# Designing a minibinder against dynein light chain Tctex-type 1

Target, dynein light chain Tctex-type 1: MEEYHSGDEVSFNPDDASNVVKECIEGIIGGVDYSQNKVNQWTASIVEHSLTQLVKQGKPFKYIVNCAVMQKSGAGLHTANSCYWDTTTDGSCTVRWENRTMYCVVSVFAVAIAL

Starting binder: MSSLERLRKIAEENGYELTVDDEKIILKIDGGPEIIIPPDAEEVRMAFAFVDDSGKIDVVNIQFKNGKLLNQ

The two are predicted to dock like this:
Amino acid sequence: MEEYHSGDEVSFNPDDASNVVKECIEGIIGGVDYSQNKVNQWTASIVEHSLTQLVKQGKPFKYIVNCAVMQKSGAGLHTANSCYWDTTTDGSCTVRWENRTMYCVVSVFAVAIAL
Amino acid sequence: MSSLERLRKIAEENGYELTVDDEKIILKIDGGPEIIIPPDAEEVRMAFAFVDDSGKIDVVNIQFKNGKLLNQ
């Protein structure tokens, strides 16, 4: 029977998760402009790849990863207020990303697994 | 099963609080963060990914248009 050590060893690390997510966003949409025909593929790829990398870390968490993308207004740039989120310290992180044509917000929700 | 029904099932199975209406999706884990869709956004495209009961990664797509959830 394996024992869990409670404490810092099992806590969610939002900085590590944010770095995973940033790399996935850049890898999938970092060089492209918004395309209505492709955005469903992009959001799905971003969340699937992010989740895959998080699961590979082998930590005892379940994750839900959300990605939201919206086109920037054609009349000018807007502040990215479309999907607002205050990050909590224990079990979530949020990454906000943008380029000239779109906003992207990715959130990771982590729940510890009881083994 | 619709995309929304799949998301709701996952929230229930994992103890998340899910609130969905025409203007927003709120997913909470014990006081965790919210996702709020602005009502004046022409279009917001979303995906959620999670590991299902069989251990496979599943993805749910959700779309808002002009602040309203499109049921697919």
């Amino acid at each position: 029977m394996e024992e869990y050590h409670s404490g810092d060893e099992v806590s969610f690390n939002p900085d590590d998760a944010s770095n995973v997510v940033k790399e996935c966003i850049e890898g999938i949409i970092g060089g492209v402009d918004y395309s209505q025909n492709k955005v469903n593929q992009w959001t799905a790829s971003i969340v699937e790849h992010s989740l895959t990398q998080l699961v590979k870390q082998g930590k005892p968490f379940k994750y839900i990863v959300n990605c939201a993308v919206m086109q920037k207004s054609g009349a000018g740039l807007h502040t990215a207020n479309s999907c607002y989120w205050d990050t909590t310290t224990d079990g979530s992180c949020t990454v906000r990303w943008e380029n000239r044509t779109m906003y992207c917000v990715v959130s990771v929700f982590a729940v510890a697994i009881a083994l | 099963m619709s995309s929304l029904e799949r998301l709701r099932k996952i929230a229930e199975e994992n103890g998340y609080e899910l609130t969905v209406d025409d203007e927003k999706i709120i997913l909470k884990i014990d006081g965790g963060p919210e996702i709020i869709i602005p009502p004046d956004a022409e279009e917001v495209r979303m995906a959620f990914a999670f590991v299902d009961d069989s251990g496979k990664i599943d993805v749910v797509n959700i779309q808002f248009k002009n602040g309203k959830l499109l049921n697919q």

All structures and binding outcomes here are computational predictions, and none has been measured.

## The strand pairing and its neighbours

What happens when the starting binder, our first baseline, receives the replacements R45Y and A49Q? Binder R45 packs against target V39 and N40 and hydrogen bonds to N40, while A49 rests on target V47 and L51. Their backbones pair with target V69 and V65, respectively.

Prediction: The mutant ranks far lower and is discarded. No reliable complex emerges. Glutamine may be too large for the space alanine occupies, but the two effects cannot be separated.

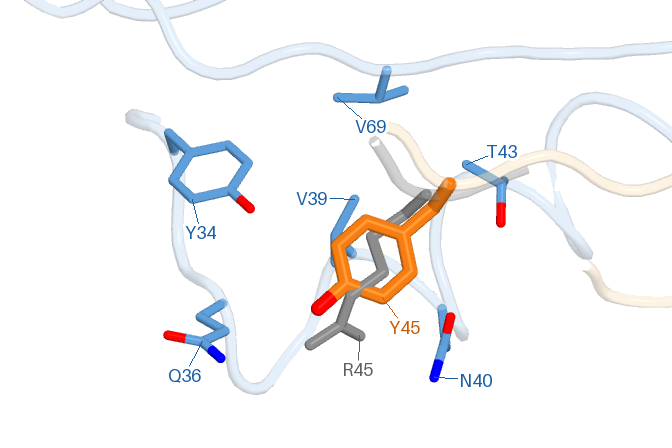
R45Y near target Q36, V39, N40 and V69, with the old side chain gray, the new one orange and target residues blue. Dashes in these pictures mark polar contacts in a single prediction; the discussion ignores those that don't recur across predictions.

How does the binder fare with I36F and A49T? Its I36 only grazes target S82, C83 and Y84, while A49 lies against the target helix.

Prediction: The modelled interaction gets much weaker, and the baseline stays. Again the binder finds no convincing placement. Both mutants so far enlarge A49, which suggests limited room there, though I36F could contribute.

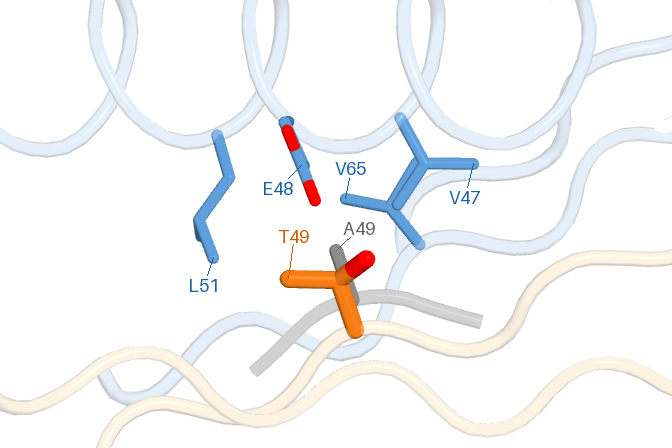
A49T beside target V47, E48, L51 and V65.

What follows from combining E34P with M46Q? Binder E34 packs against target W85, and M46 against target A68.

Prediction: This mutant is inferior by the score and is dropped. Q46 still touches A68, but P34 makes no lasting contact. Binder P33 also loses target S92, and I35 loses target W85, so proline may shift this stretch, although either replacement could be responsible.

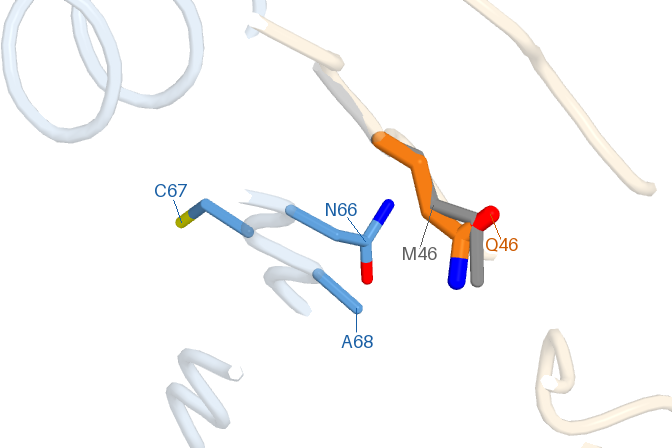
M46Q beside target N66, C67 and A68.

## The target's sheet face and nearby loop

What do I35M and P38K do together? Binder I35 lies on target N66, W85 and F109, and P38 sits against target S82.

Prediction: The mutant ranks higher and becomes the baseline, carrying both replacements forward. M35 keeps N66 and F109 but not W85, and K38 merely brushes target S82 to Y84. Elsewhere, binder N61 gains hydrogen bonds to target T43 and the backbone of target N40. A small repositioning of the binder may therefore explain the gain.

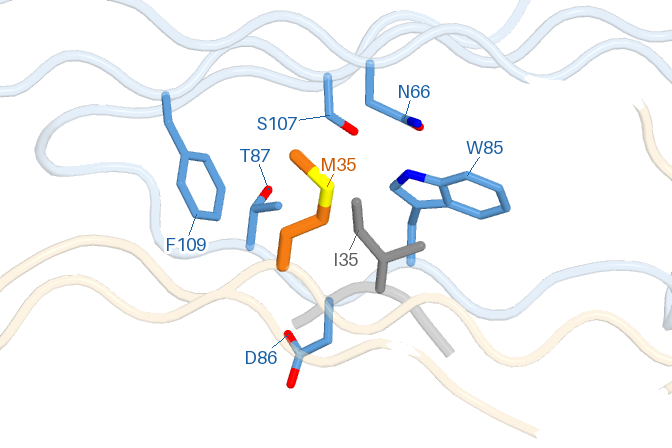
I35M near target N66, W85 and F109, with the old binder superimposed on the new pose.

## The target helix

How does V59L affect the fit? Binder V59 packs against A44 and V47 on the target helix.

Prediction: The ranking is about the same, so valine stays. L59 touches those residues only lightly, and binder I57 loses target T52. A longer hydrophobic side chain seems to be tolerated without packing any better.

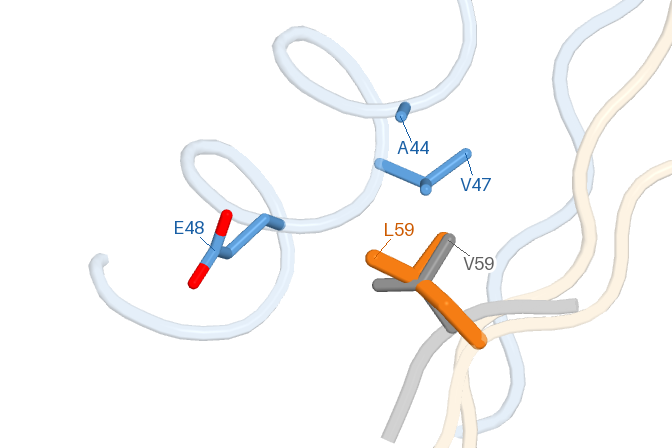
V59L facing target A44, V47 and E48.

What if the binder takes A47W? Its A47 sits against target T43 and V47, while its backbone hydrogen bonds to target N66 and C67.

Prediction: The modelled interaction becomes far weaker, and alanine is kept. W47 preserves these contacts and also reaches target N40 and A44, but binder R45 loses its hydrogen bond to N40. The large ring probably crowds the helix beside the paired strands. Touching more residues need not mean fitting better.

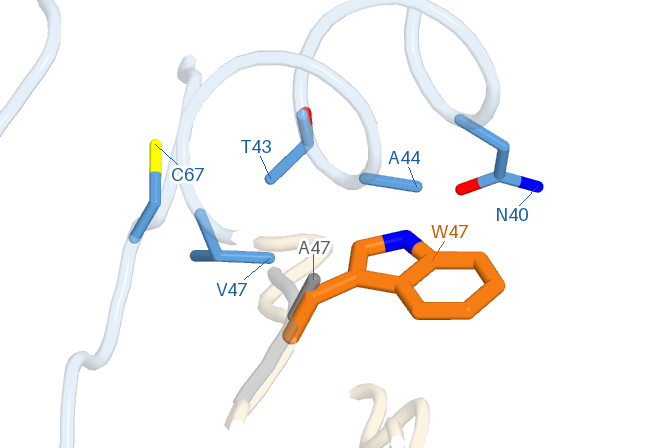
A47W among target N40, T43, A44, V47 and C67.

## The flanks of the paired strands

What is the effect of Y16L? Binder Y16 reaches from a loop to pack on target I64.

Prediction: The mutant ranks level with the baseline and is not adopted. L16 still covers I64, although nearby packing thins, including binder I29 on target V111. Hydrophobic contact here apparently does not require an aromatic ring.

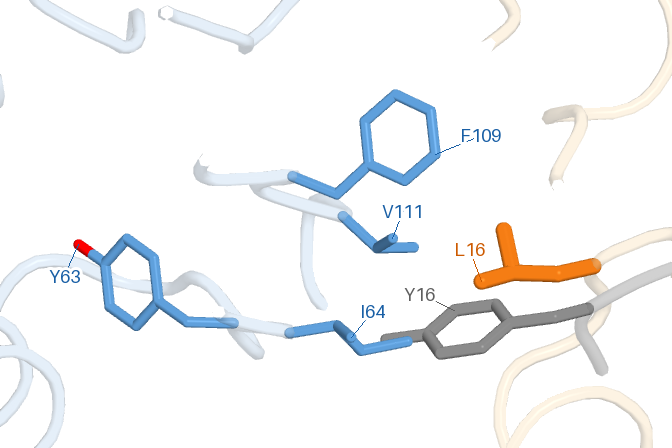
Y16L near target Y63, I64, F109 and V111.

Where do E43D and F50Y leave the design? Binder E43 hydrogen bonds to target Q36, while F50 has only slight contact with target L51 and Y63.

Prediction: Little changes by the score, and the baseline stands. The shorter D43 loses the hydrogen bond, and Y50 remains loosely engaged. That bond may be worth little, as is common where water competes for polar groups.

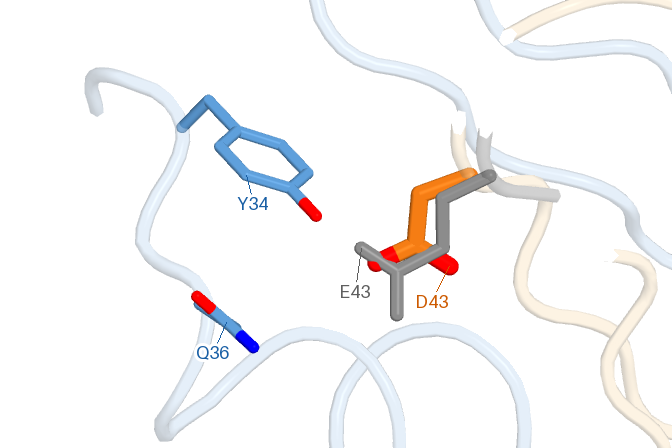
E43D near target Y34 and Q36.

How does the pairing of I36Y with M46N turn out? In this baseline, binder I36 packs on target D86 and M46 on target A68.

Prediction: The modelled interaction is essentially unchanged, so neither replacement is kept. Y36 has no persistent contact. N46 retains A68 and hydrogen bonds to target N66, while binder N61 loses its bond to target T43. These gains and losses may offset each other.

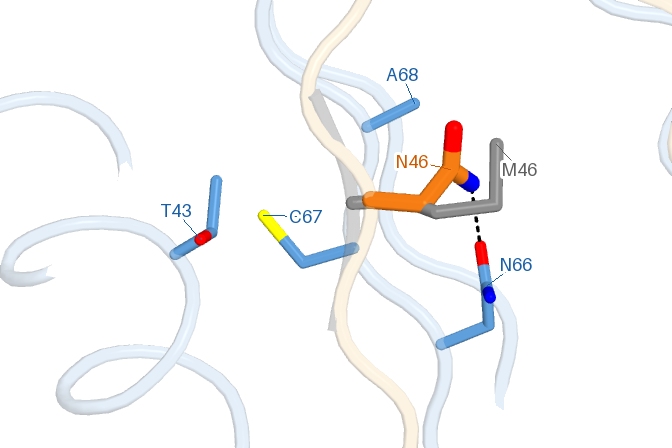
M46N near target T43, N66, C67 and A68.

## The paired strand against the helix

What comes of R45N with A49M? Binder R45 touches target V39 and hydrogen bonds to target N40, and A49 packs on target V47 and L51.

Prediction: This mutant falls far below the baseline and is set aside. Backbone pairing survives, but N45 lacks the bond to N40. M49 additionally reaches target E48, while binder I57 and V59 lose contacts with the helix. Methionine may prop the surfaces apart. Every larger residue at 49 has accompanied a steep drop, though always alongside another replacement.

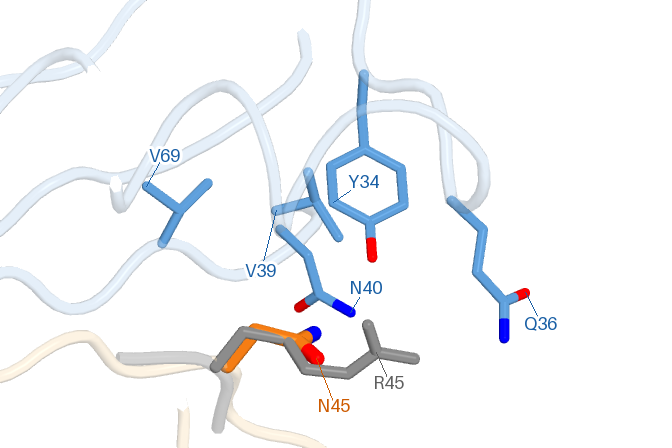
R45N near target Q36, V39, N40 and V69.

What happens with E43L and R45Y? Binder E43 hydrogen bonds to target Q36, and R45 engages target V39 and N40.

Prediction: The modelled interaction gets stronger, and this mutant is the new baseline. L43 makes only glancing contacts, but Y45 packs on target Q36, V39 and N40 and hydrogen bonds to Q36. Binder Q63 now bonds to N40. Tyrosine plausibly suits this partly polar patch by offering both a flat ring and a hydroxyl, although E43L may share the credit. The result also points to A49Q as the likelier problem in the first mutant.

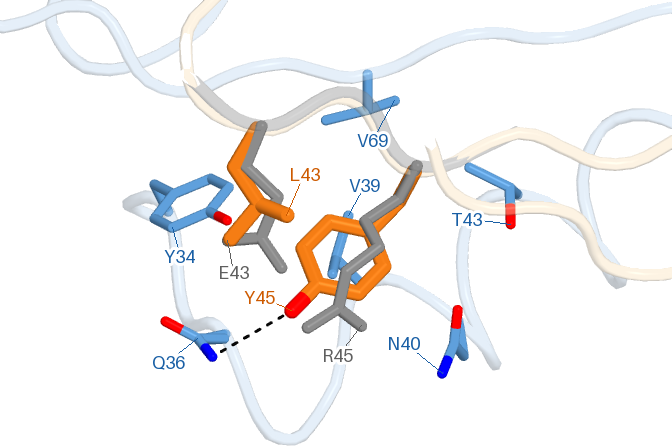
R45Y and E43L near target Y34, Q36, V39, N40 and V69.

## The binder strand beside target W85 and F109

What does I36V do alone? Binder I36 currently just skims target C83 and Y84.

Prediction: The ranking hardly moves, and isoleucine stays. V36 packs on target D86 and forms a backbone hydrogen bond with it. These new contacts do not explain the flat result.

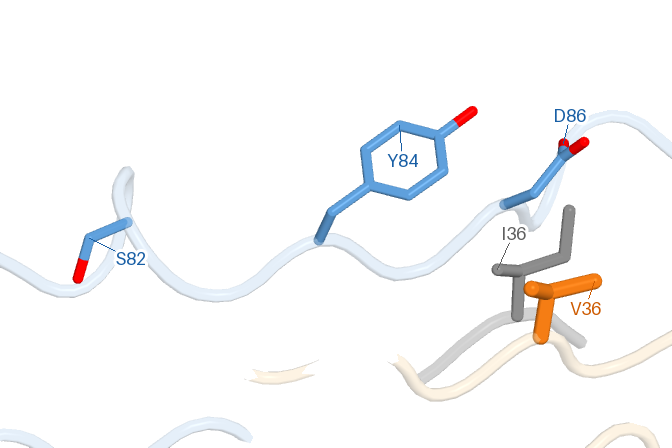
I36V near target S82, Y84 and D86.

What about M35I, which restores the starting residue? Binder M35 packs on target N66 and F109.

Prediction: The mutant is superior by the score and takes over as baseline. I35 keeps F109 but not N66. Binder A41 gains target M70, while L27 loses target I64, and I29 and P33 lose target F109. The contacts give no clear reason for the improvement. The earlier gain may have owed more to P38K than to methionine, though the surrounding sequence has since changed.

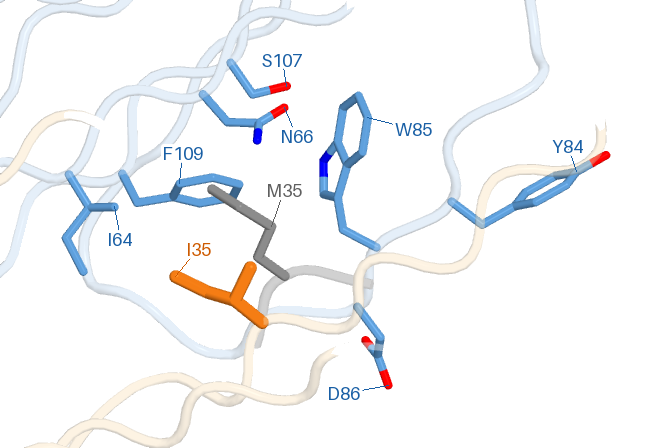
M35I near target I64, N66, W85 and F109.

How does I36V behave with I35 as its neighbour? Binder I36 now lies lightly against target Y84, W85 and D86.

Prediction: The modelled interaction is about as strong as before, and the baseline holds. V36 only brushes target C83 and Y84. Its contacts vary between backgrounds with little consequence, suggesting a peripheral position.

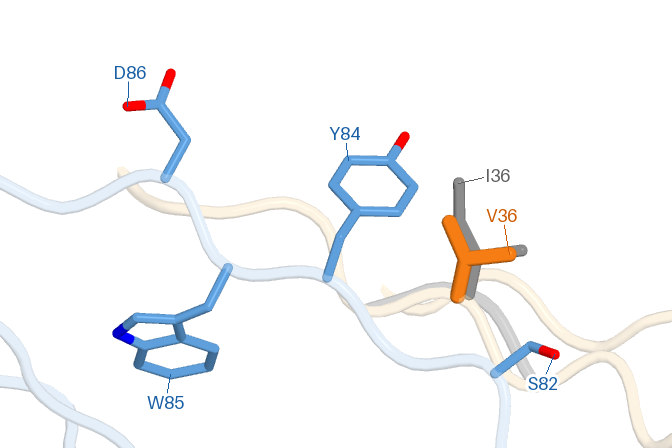
I36V beside target S82, Y84, W85 and D86.

What if E34P accompanies I36V? Binder E34 grazes target D86, T87 and T88, and I36 grazes target Y84 to D86.

Prediction: The mutant roughly ties with the baseline and is not carried forward. P34 has no stable contact, while V36 packs on D86. Proline seems tolerable in this setting, where E34 no longer packs on target W85, so the earlier loss may reflect M46Q or the different background.

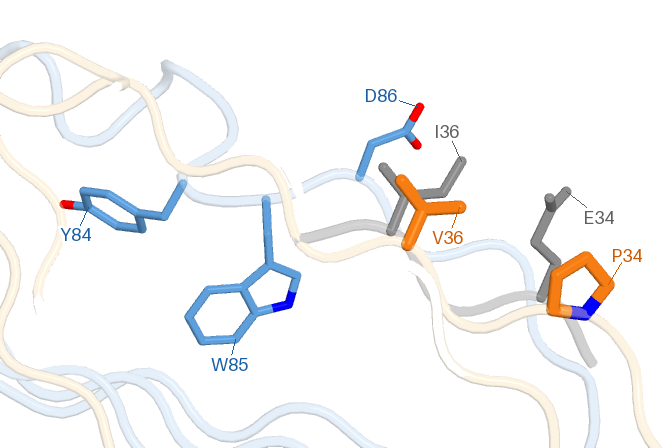
I36V and E34P near target Y84, W85 and D86.

## Contacts around target N40 and M70

How does the binder respond to L27Y and N61Q? Its L27 has only marginal contact with target I64, while N61 hydrogen bonds to target T43 and the backbone of target N40.

Prediction: The mutant is far inferior by the score, leaving the baseline in place. Y27 bonds to target N66 and packs on F109. Q61 keeps the N40 bond but loses T43, and the salt bridge from binder D53 to target K62 disappears. Glutamine may be too long to make both bonds, or tyrosine may displace the binder.

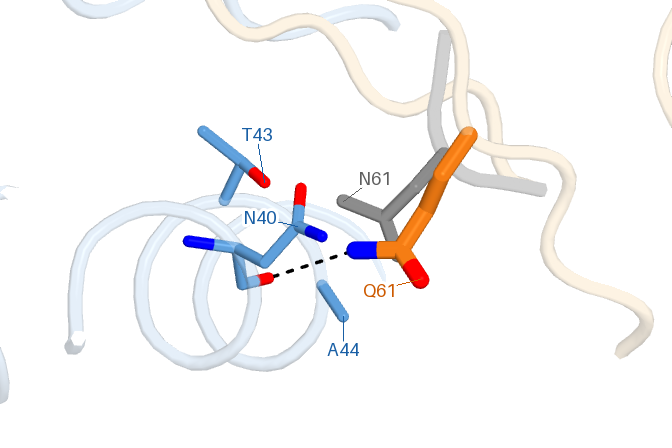
N61Q beside target N40, T43 and A44.

What does V44L bring? Binder V44, on the pairing strand, packs against target M70.

Prediction: The modelled interaction weakens sharply, so valine is retained. L44 touches target A68 as well as M70, and no lost contact accounts for the drop. Leucine may crowd the site, and it generally favors a strand less than valine does.

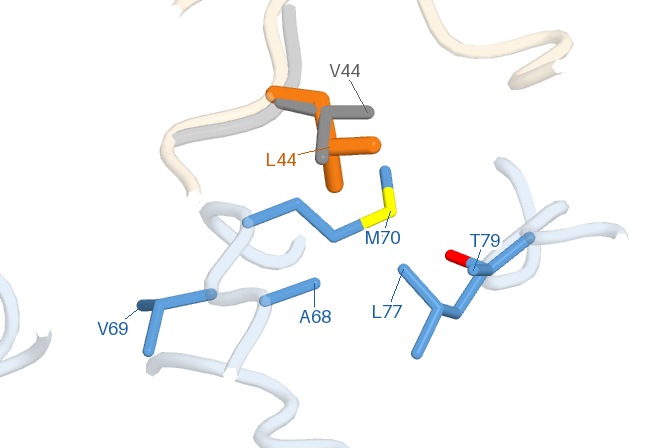
V44L near target A68, V69, M70, L77 and T79.

## What the target wants

The best design carries P38K, E43L and R45Y, and ranks far higher than the start in the predictions.

Final binder: MSSLERLRKIAEENGYELTVDDEKIILKIDGGPEIIIKPDAELVYMAFAFVDDSGKIDVVNIQFKNGKLLNQ

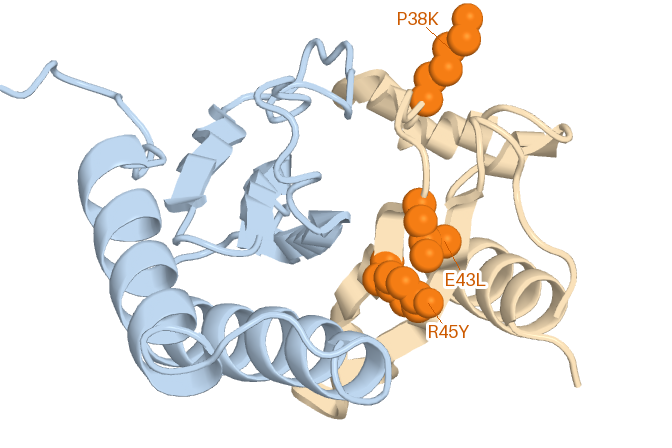
The whole final complex, with the target pale blue, the binder pale orange and side chains that differ from the start as orange spheres.

The predictions favor a binder that extends the target's sheet, pairing the backbones of binder residues 45, 47 and 49 with target V69, C67 and V65. On the side facing the helix, they favor alanine at binder 47 and probably at 49, with tyrosine at 45, tested successfully alongside L43, to cover target Q36, V39 and N40.

Around this core, the preferred model uses hydrophobic side chains. Binder V44 meets target M70, and I35 meets target F109. Binder Y16, I29 and F50 cover target I64, while V51, I57 and V59 lie along the helix. Polar contacts complete the modelled interface: binder N61 and Q63 bond to target N40, N61 also bonds to target T43, and binder N14 and D53 engage target K62.

The predictions argue against tryptophan at binder 47, leucine at 44, the combination of L27Y and N61Q and, less directly, anything larger than alanine at 49. Binder positions 16, 36 and 59 accept conservative replacements with no predicted gain. Overall, the models favor compact side chains along the middle of the paired strand, where extra bulk can add contacts yet worsen the fit.